A tryptophan lies exposed on a β-sheet of the target, a CSD (cold-shock domain)-containing protein. A tyrosine and two phenylalanines extend this aromatic surface, and charged residues border it.

Target sequence: MDERETGVVKWFNDKKGYGFISRESGEDVFVHYTSIAGEGFRSLAEGERVEFTIKQDHKGQAAVDVRKL

The binder is a nanobody (VHH) of 120 residues, starting from this sequence: QGQLVESGGGLVQPGGSLRLSCADAGDFFDSLAMAWYRQAPGKERELVARIVGESRTTYADFVKGRFTISRDNAKSTLYLQMNSLKPEDTAMYYCARQEPTDSGSLYTYWGQGTRVTVSA

Here is the predicted structure of the unmutated complex.
């Protein structure tokens, strides 16, 4: 079951390749550039609306399969 | 991998102030983020404040300007200045260090916690 959430990019650091996405409820979720879908331009902009799935396991939590809307 | 040691908790009356400190024997200022979480009895652990790098801060809605997270790079110490304390702030407060993993996730290392009790 692939549960998708929508959220808004709170910030993203192009040099470090990571940032955080604000969720409608709950704690902001971490996003790494390797989890941004698409080719070429793997970056996000503050205020950008995105769709994603939450991955959580013993190694941590992150937004994955992040797609710009 | 340092050890996180919180201090500064205690009993305080409503409206009072406390300053929590978190020291790390390692070099935690290379971490992606440092944070304070809290857990009241019967509730889930919740984010209070996070600082990413040296100055990017995020606060939970319930903070409403009453708390300030800060760090002192020279002393490898994280702080939470807590003002205008309310009984609902009563909880165990945990320092947290957060780092990216090889799989692109964010992992959290927890301290042992320091207790804050706000009561008349």
């Amino acid at each position: 079951m692939d549960e998708r959430e929508t959220g808004v990019v709170k910030w993203f650091n192009d040099k470090k390749g990571y940032g955080f996405i604000s969720r409608e409820s709950g704690e902001d979720v971490f996003v790494h550039y390797t989890s941004i879908a698409g080719e070429g331009f793997r970056s996000l902009a503050e205020g950008e609306r995105v769709e994603f799935t939450i991955k959580q396991d013993h190694k941590g939590q992150a937004a994955v399969d992040v797609r710009k809307l | 991998q340092g050890q996180l040691v919180e201090s500064g908790g205690g009993l305080v009356q409503p409206g009072g102030s406390l300053r929590l400190s978190c020291a790390d024997a390692g070099d935690f200022f290379d971490s992606l983020a440092m944070a304070w979480y809290r857990q009241a009895p019967g509730k889930e652990r919740e984010l209070v404040a996070r600082i990413v790098g040296e100055s990017r801060t995020t606060y939970a809605d319930f903070v409403k300007g009453r708390f300030t997270i800060s760090r002192d790079n020279a002393k490898s110490t994280l702080y939470l200045q807590m003002n205008s304390l309310k009984p609902e702030d009563t909880a165990m407060y945990y320092c947290a260090r957060q780092e990216p993993t090889d799989s692109g996730s964010l992992y959290t290392y927890w301290g042992q916690g320091t207790r804050v009790t706000v009561s008349a």

Residues are numbered sequentially along each chain, with no antibody numbering scheme. All structures and outcomes here are computed, and none has been checked by experiment. Each round makes substitutions in the reference, which is the best design so far and initially the starting sequence.

Problem 1. What does L106T+Y107N, in the binder's CDR3 loop, do to predicted binding?

Solution. Predicted binding is reduced. In the reference, Leu106 rests on target Phe20 and Phe30 and shares a backbone hydrogen bond with target Gln61, while Tyr107 lies against target Lys59. The variant cannot be placed reliably, so its contacts are unknown. Smaller polar side chains probably cover this surface less well, though the two effects cannot be separated.

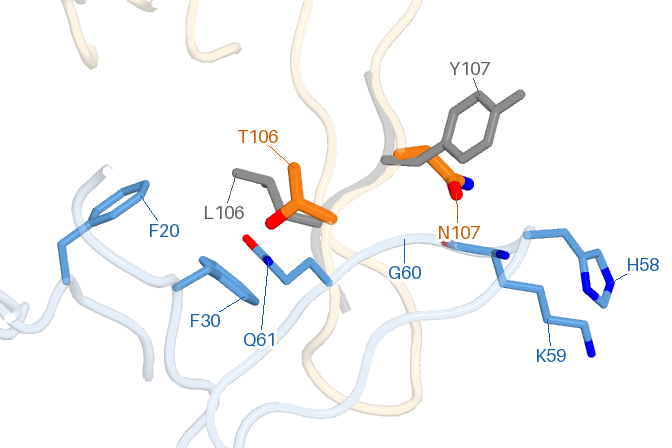
L106T+Y107N overlaid on the reference pose near target Phe20, Phe30, Lys59 and Gln61, with old side chains gray, new ones orange and target residues blue. Each close-up shows one of several predicted models, with close polar atoms joined by dashes; the text goes by what most predictions agree on, which may be fewer bonds.

Problem 2. How does L32W+R50L, spanning CDR1 and CDR2, compare with the reference?

Solution. The pair is predicted to be damaging. Binder Leu32 touches target Tyr18, Phe20 and Phe30, and binder Arg50 lies on target Phe20 while forming a salt bridge with target Glu27. No dependable pose emerges for the variant. Leucine cannot supply the bridge and tryptophan may be too bulky, so either could be responsible.

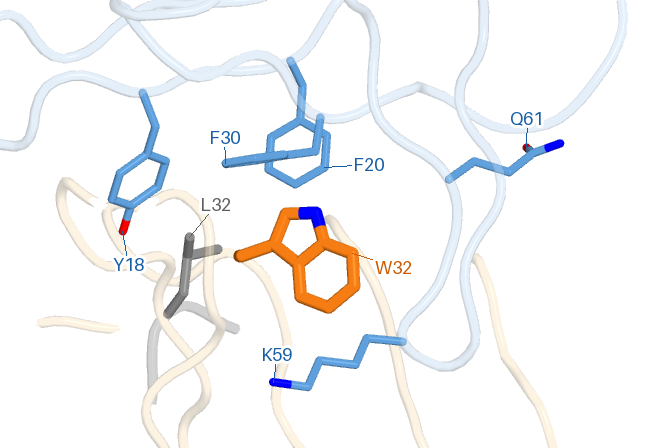
L32W beside target Tyr18, Phe20 and Phe30.

Problem 3. What follows from R56L+Y107E, in CDR2 and CDR3?

Solution. Predicted binding is essentially unchanged, and the reference stays. Leu56 takes over from Arg56 against target Trp11, and Glu107 meets target Lys59 as the tyrosine does. Both contacts survive a sharp change in chemistry, which suggests that neither depends on the original side chain.

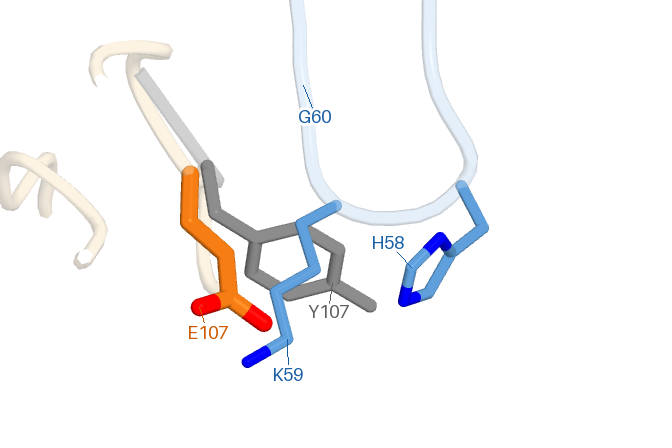
Y107E beside target His58, Lys59 and Gly60.

Problem 4. How does the binder fare with L32T+R50M?

Solution. Predicted binding is greatly reduced, and the variant's position on the target is uncertain. Threonine offers less nonpolar surface than Leu32 to the target's aromatic rings. Methionine keeps much of the reach of Arg50 but has no charge to pair with target Glu27. Both losses are plausible causes.

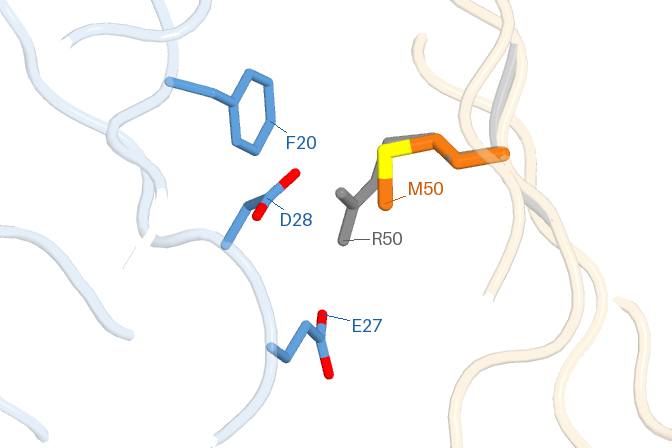
R50M overlaid on the reference pose, with target Phe20, Glu27 and Asp28.

Problem 5. What is the effect of G104D, in CDR3?

Solution. This substitution is predicted to be damaging. Gly104 only grazes target Phe30, His32 and Ala62, and the variant has no trustworthy pose, so the contacts explain little. There may be no room for a charged side chain, or the loop may need the flexibility of glycine.

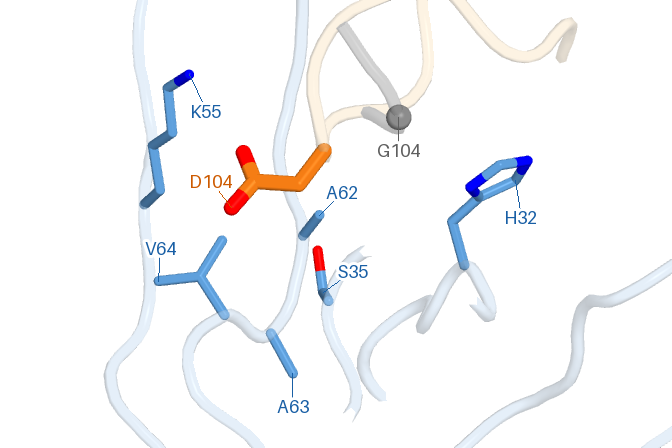
G104D overlaid on the reference pose, near target His32, Lys55 and Ala62.

Problem 6. Does T58D, in CDR2, alter predicted binding?

Solution. It is predicted to be tolerated, without a gain, and is not carried forward. Binder Thr58 only just reaches target Lys10 and Asp28. The new aspartate presses against that lysine and forms a salt bridge, but it also sits near the negative charge of target Asp28. Attraction and repulsion may roughly cancel.

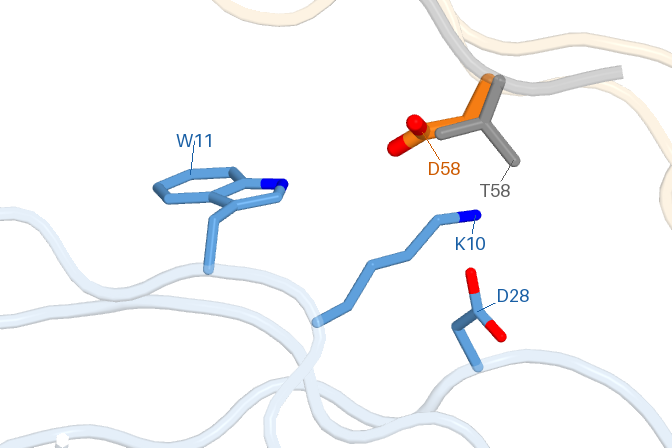
T58D with target Lys10, Trp11 and Asp28.

Problem 7. What happens with L106Y?

Solution. Predicted binding is reduced. Leu106 fits against target Phe20 and Phe30, whereas the tyrosine variant cannot be positioned with confidence. Aromatic partners do not guarantee that another ring will suit. A larger, stiffer side chain may upset the packing or the backbone hydrogen bond to target Gln61.

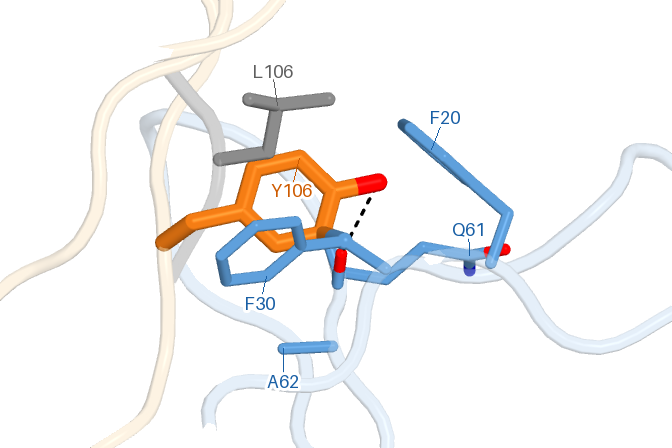
L106Y beside target Phe20, Phe30 and Gln61.

Problem 8. How does R50I compare with the reference?

Solution. It is predicted to be severely damaging, and leaves the binding mode unresolved. This round isolates Arg50, which both covers target Phe20 and pairs with target Glu27. Isoleucine is shorter, branched and uncharged. Together with the leucine and methionine variants, the result suggests that hydrophobic character alone is insufficient here.

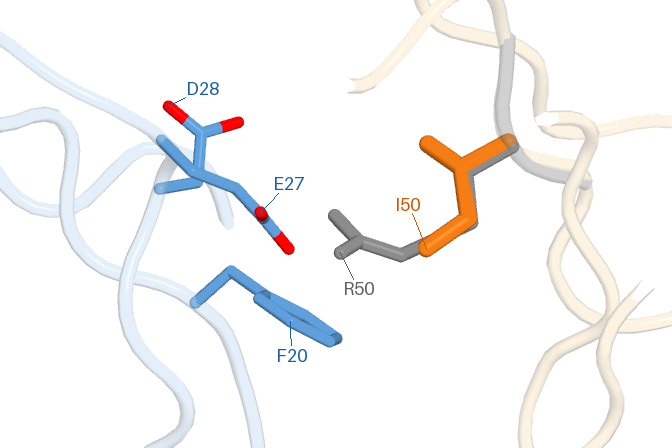
R50I overlaid on the reference pose, with target Phe20, Glu27 and Asp28.

Problem 9. What does A33I+S103A, in CDR1 and CDR3, do?

Solution. Predicted binding is improved, and this variant becomes the reference. Ala33 makes no lasting contact, but Ile33 reaches target Tyr18 and Phe20. Elsewhere, binder Pro100 gains contact with target Tyr18, and binder Leu32 leaves target Tyr18 and Phe30. Ser103 only brushes target Lys55, and Ala103 has no consistent partner. Isoleucine covering the rings is the likelier source of the gain, although neither substitution is tested alone.

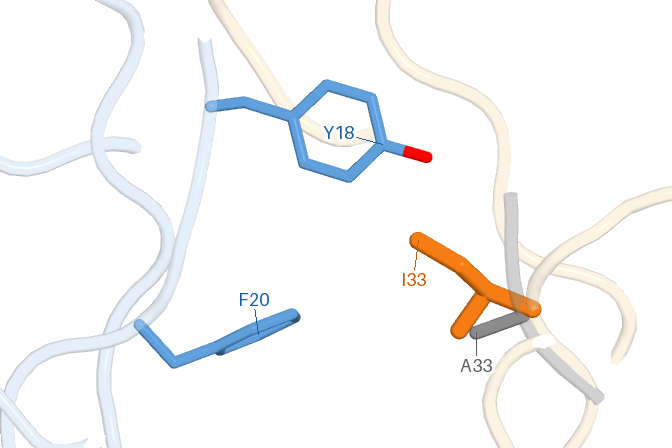
A33I beside target Tyr18 and Phe20.

Problem 10. What is the outcome of G104N+S105F, at adjacent CDR3 positions?

Solution. Predicted binding is sharply reduced. In the reference, Gly104 skims the target and Ser105 touches target Gly60. No reliable arrangement is found for the variant. Enlarging both residues may crowd the loop, and round 5 already casts doubt on replacing the glycine, but phenylalanine could contribute too.

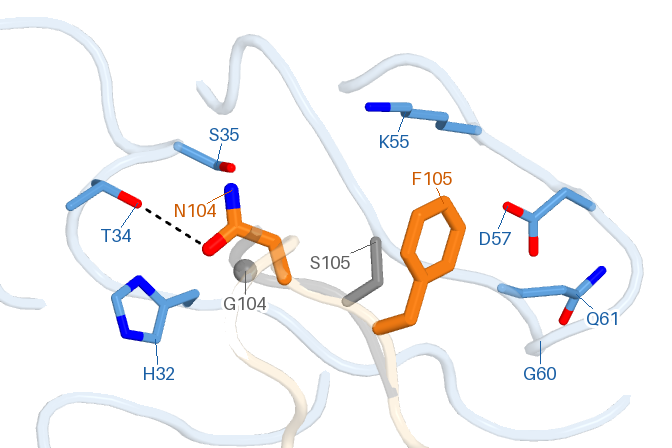
G104N+S105F near target His32, Lys55, Gly60 and Gln61.

Problem 11. How does T58N+S105G fare?

Solution. The combination is predicted to be highly damaging, and its contacts cannot be assigned. In the current reference, binder Thr58 lies against target Lys10, and binder Ser105 against target Gly60. A second glycine next to Gly104 might leave CDR3 too flexible. The earlier tolerance of T58D makes that reading plausible without clearing asparagine.

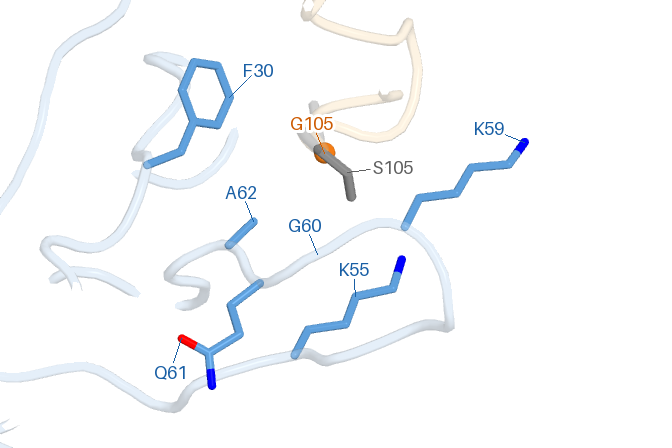
S105G with target Lys55, Gly60 and Gln61.

Problem 12. What results from L32D+Y107H?

Solution. The pair is predicted to be advantageous, and both substitutions enter the reference. Binder Leu32 by now lies against target Lys16. Asp32 keeps that contact, adds a salt bridge to the lysine and forms a hydrogen bond with target Tyr18. His107 stays against target Lys59, like the tyrosine, and adds a hydrogen bond to its backbone. Each gains polar interactions while keeping its packing, so either or both may account for the result.

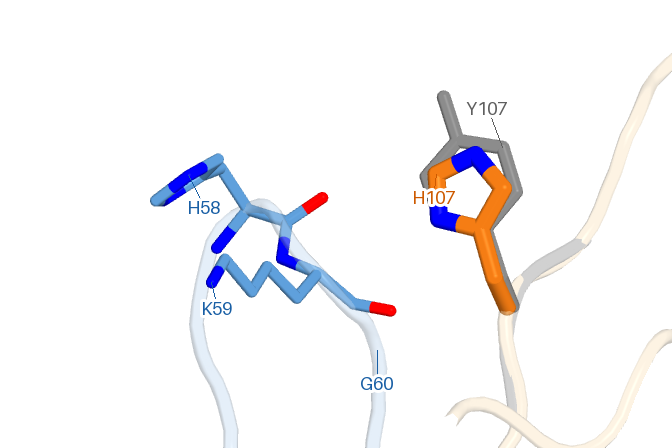
Y107H beside target His58, Lys59 and Gly60.

Problem 13. What does A103Q+H107D do within CDR3?

Solution. Predicted binding is reduced, so the reference stands. Ala103 here makes glancing contact with target Lys55, and Gln103 finds no stable partner. Asp107 remains against target Lys59 and gains a salt bridge, but loses the histidine's hydrogen bond to that residue's backbone. An exposed charge pair may be worth less than that bond, though glutamine could carry its own cost.

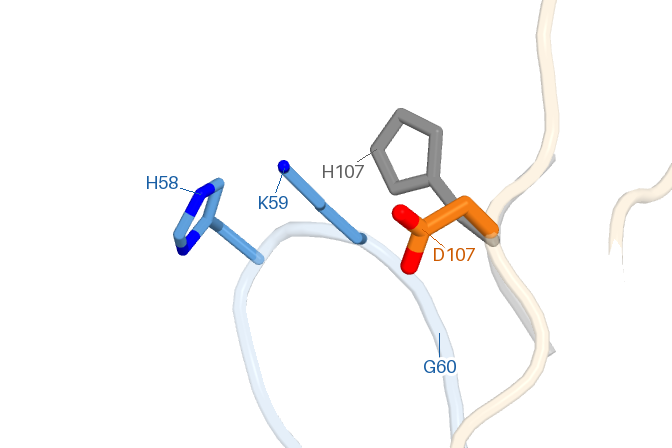
H107D beside target His58, Lys59 and Gly60.

Problem 14. How does R50N+S105G compare with the reference?

Solution. Predicted binding is strongly reduced, with no clear placement of the binder. Asparagine lacks the length and charge that Arg50 brings to target Phe20 and Glu27, and glycine removes the serine side chain near target Gly60. Losing the arginine may be enough, judging by round 8, but S105G also figures in the large drop of round 11.

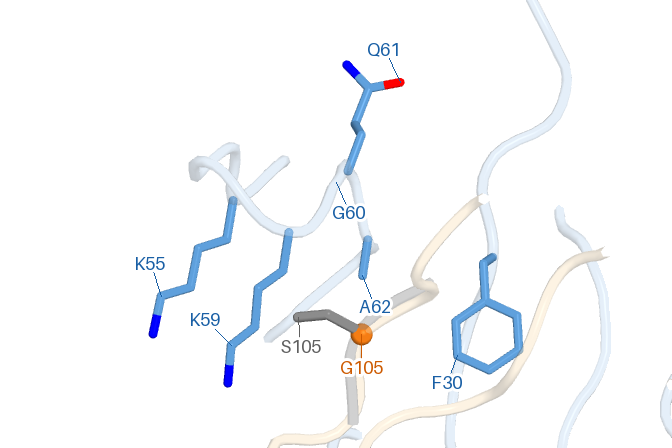
S105G near target Phe30, Gly60 and Ala62.

Problem 15. What is the effect of S105M?

Solution. Predicted binding is improved, and the variant becomes the reference. Where Ser105 touches only target Gly60, Met105 lies along target Lys55, Lys59, Gly60, Gln61 and Ala62. The gain belongs to this one substitution. Its long, flexible side chain probably moulds to the backbone and to the nonpolar stretches of these residues.

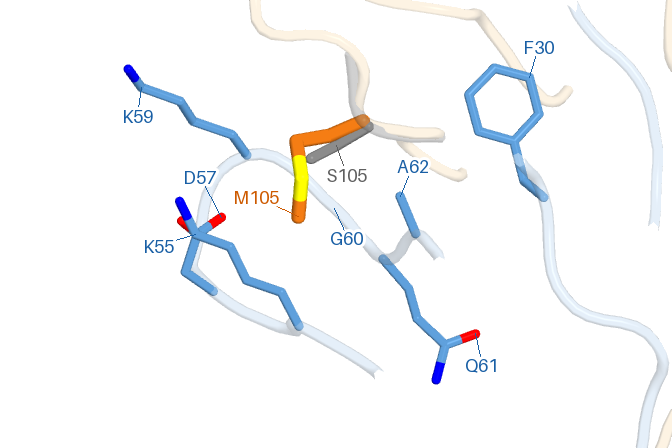
S105M with target Lys55, Lys59, Gly60, Gln61 and Ala62.

Problem 16. What happens with D32I+L106F?

Solution. The pair is predicted to be very damaging and is not kept. Its pose is too uncertain to interpret. Isoleucine cannot reproduce the polar bonds from Asp32 to target Lys16 and Tyr18. Phenylalanine, like tyrosine in round 7, may fit target Phe20 and Phe30 less well than Leu106 does. The share of each is unknown.

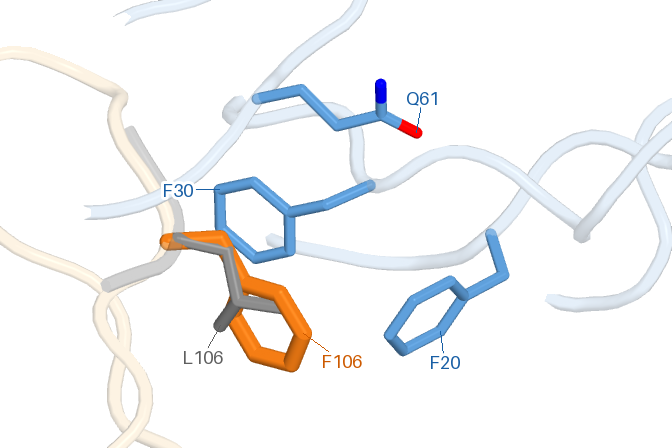
L106F beside target Phe20, Phe30 and Gln61.

The best design of the series is the reference from round 15. It carries L32D+A33I+S103A+S105M+Y107H, its interface is modelled with confidence, and its predicted binding is greatly improved over the start.

Final sequence: QGQLVESGGGLVQPGGSLRLSCADAGDFFDSDIMAWYRQAPGKERELVARIVGESRTTYADFVKGRFTISRDNAKSTLYLQMNSLKPEDTAMYYCARQEPTDAGMLHTYWGQGTRVTVSA

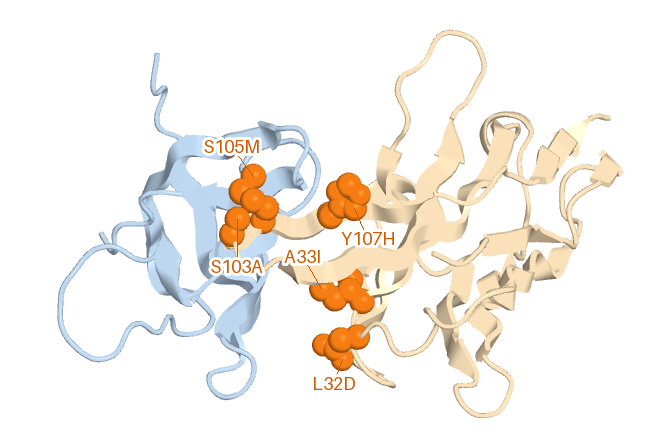
The whole final complex, with the target pale blue, the binder pale orange and side chains that differ from the start as orange spheres.

The predictions favor a binder that covers target Tyr18, Phe20 and Phe30 with aliphatic side chains, here Ile33, Pro100 and Leu106, with the leucine's backbone bonded to target Gln61. They favor arginine at binder position 50, where it spans target Phe20 and Glu27. Framework residues Tyr37 and Leu47 also meet that glutamate, though neither is varied. Target Trp11 is covered by binder Val52 and Arg56, and leucine appears acceptable at 56.

Around this core, the preferred design has a flexible methionine at 105, an aspartate at 32 facing target Lys16 and Tyr18, and a histidine at 107 bonded to the backbone of target Lys59. The last two are supported only as a pair, with Ile33 already present.

The predictions argue against an uncharged residue at binder position 50, an aromatic or small polar residue at 106, replacement of Gly104, and glycine at 105, although some of that evidence comes from paired substitutions. They also caution against counting on a new salt bridge, since the variants that gain one beside a like charge or in place of a hydrogen bond show no predicted advantage.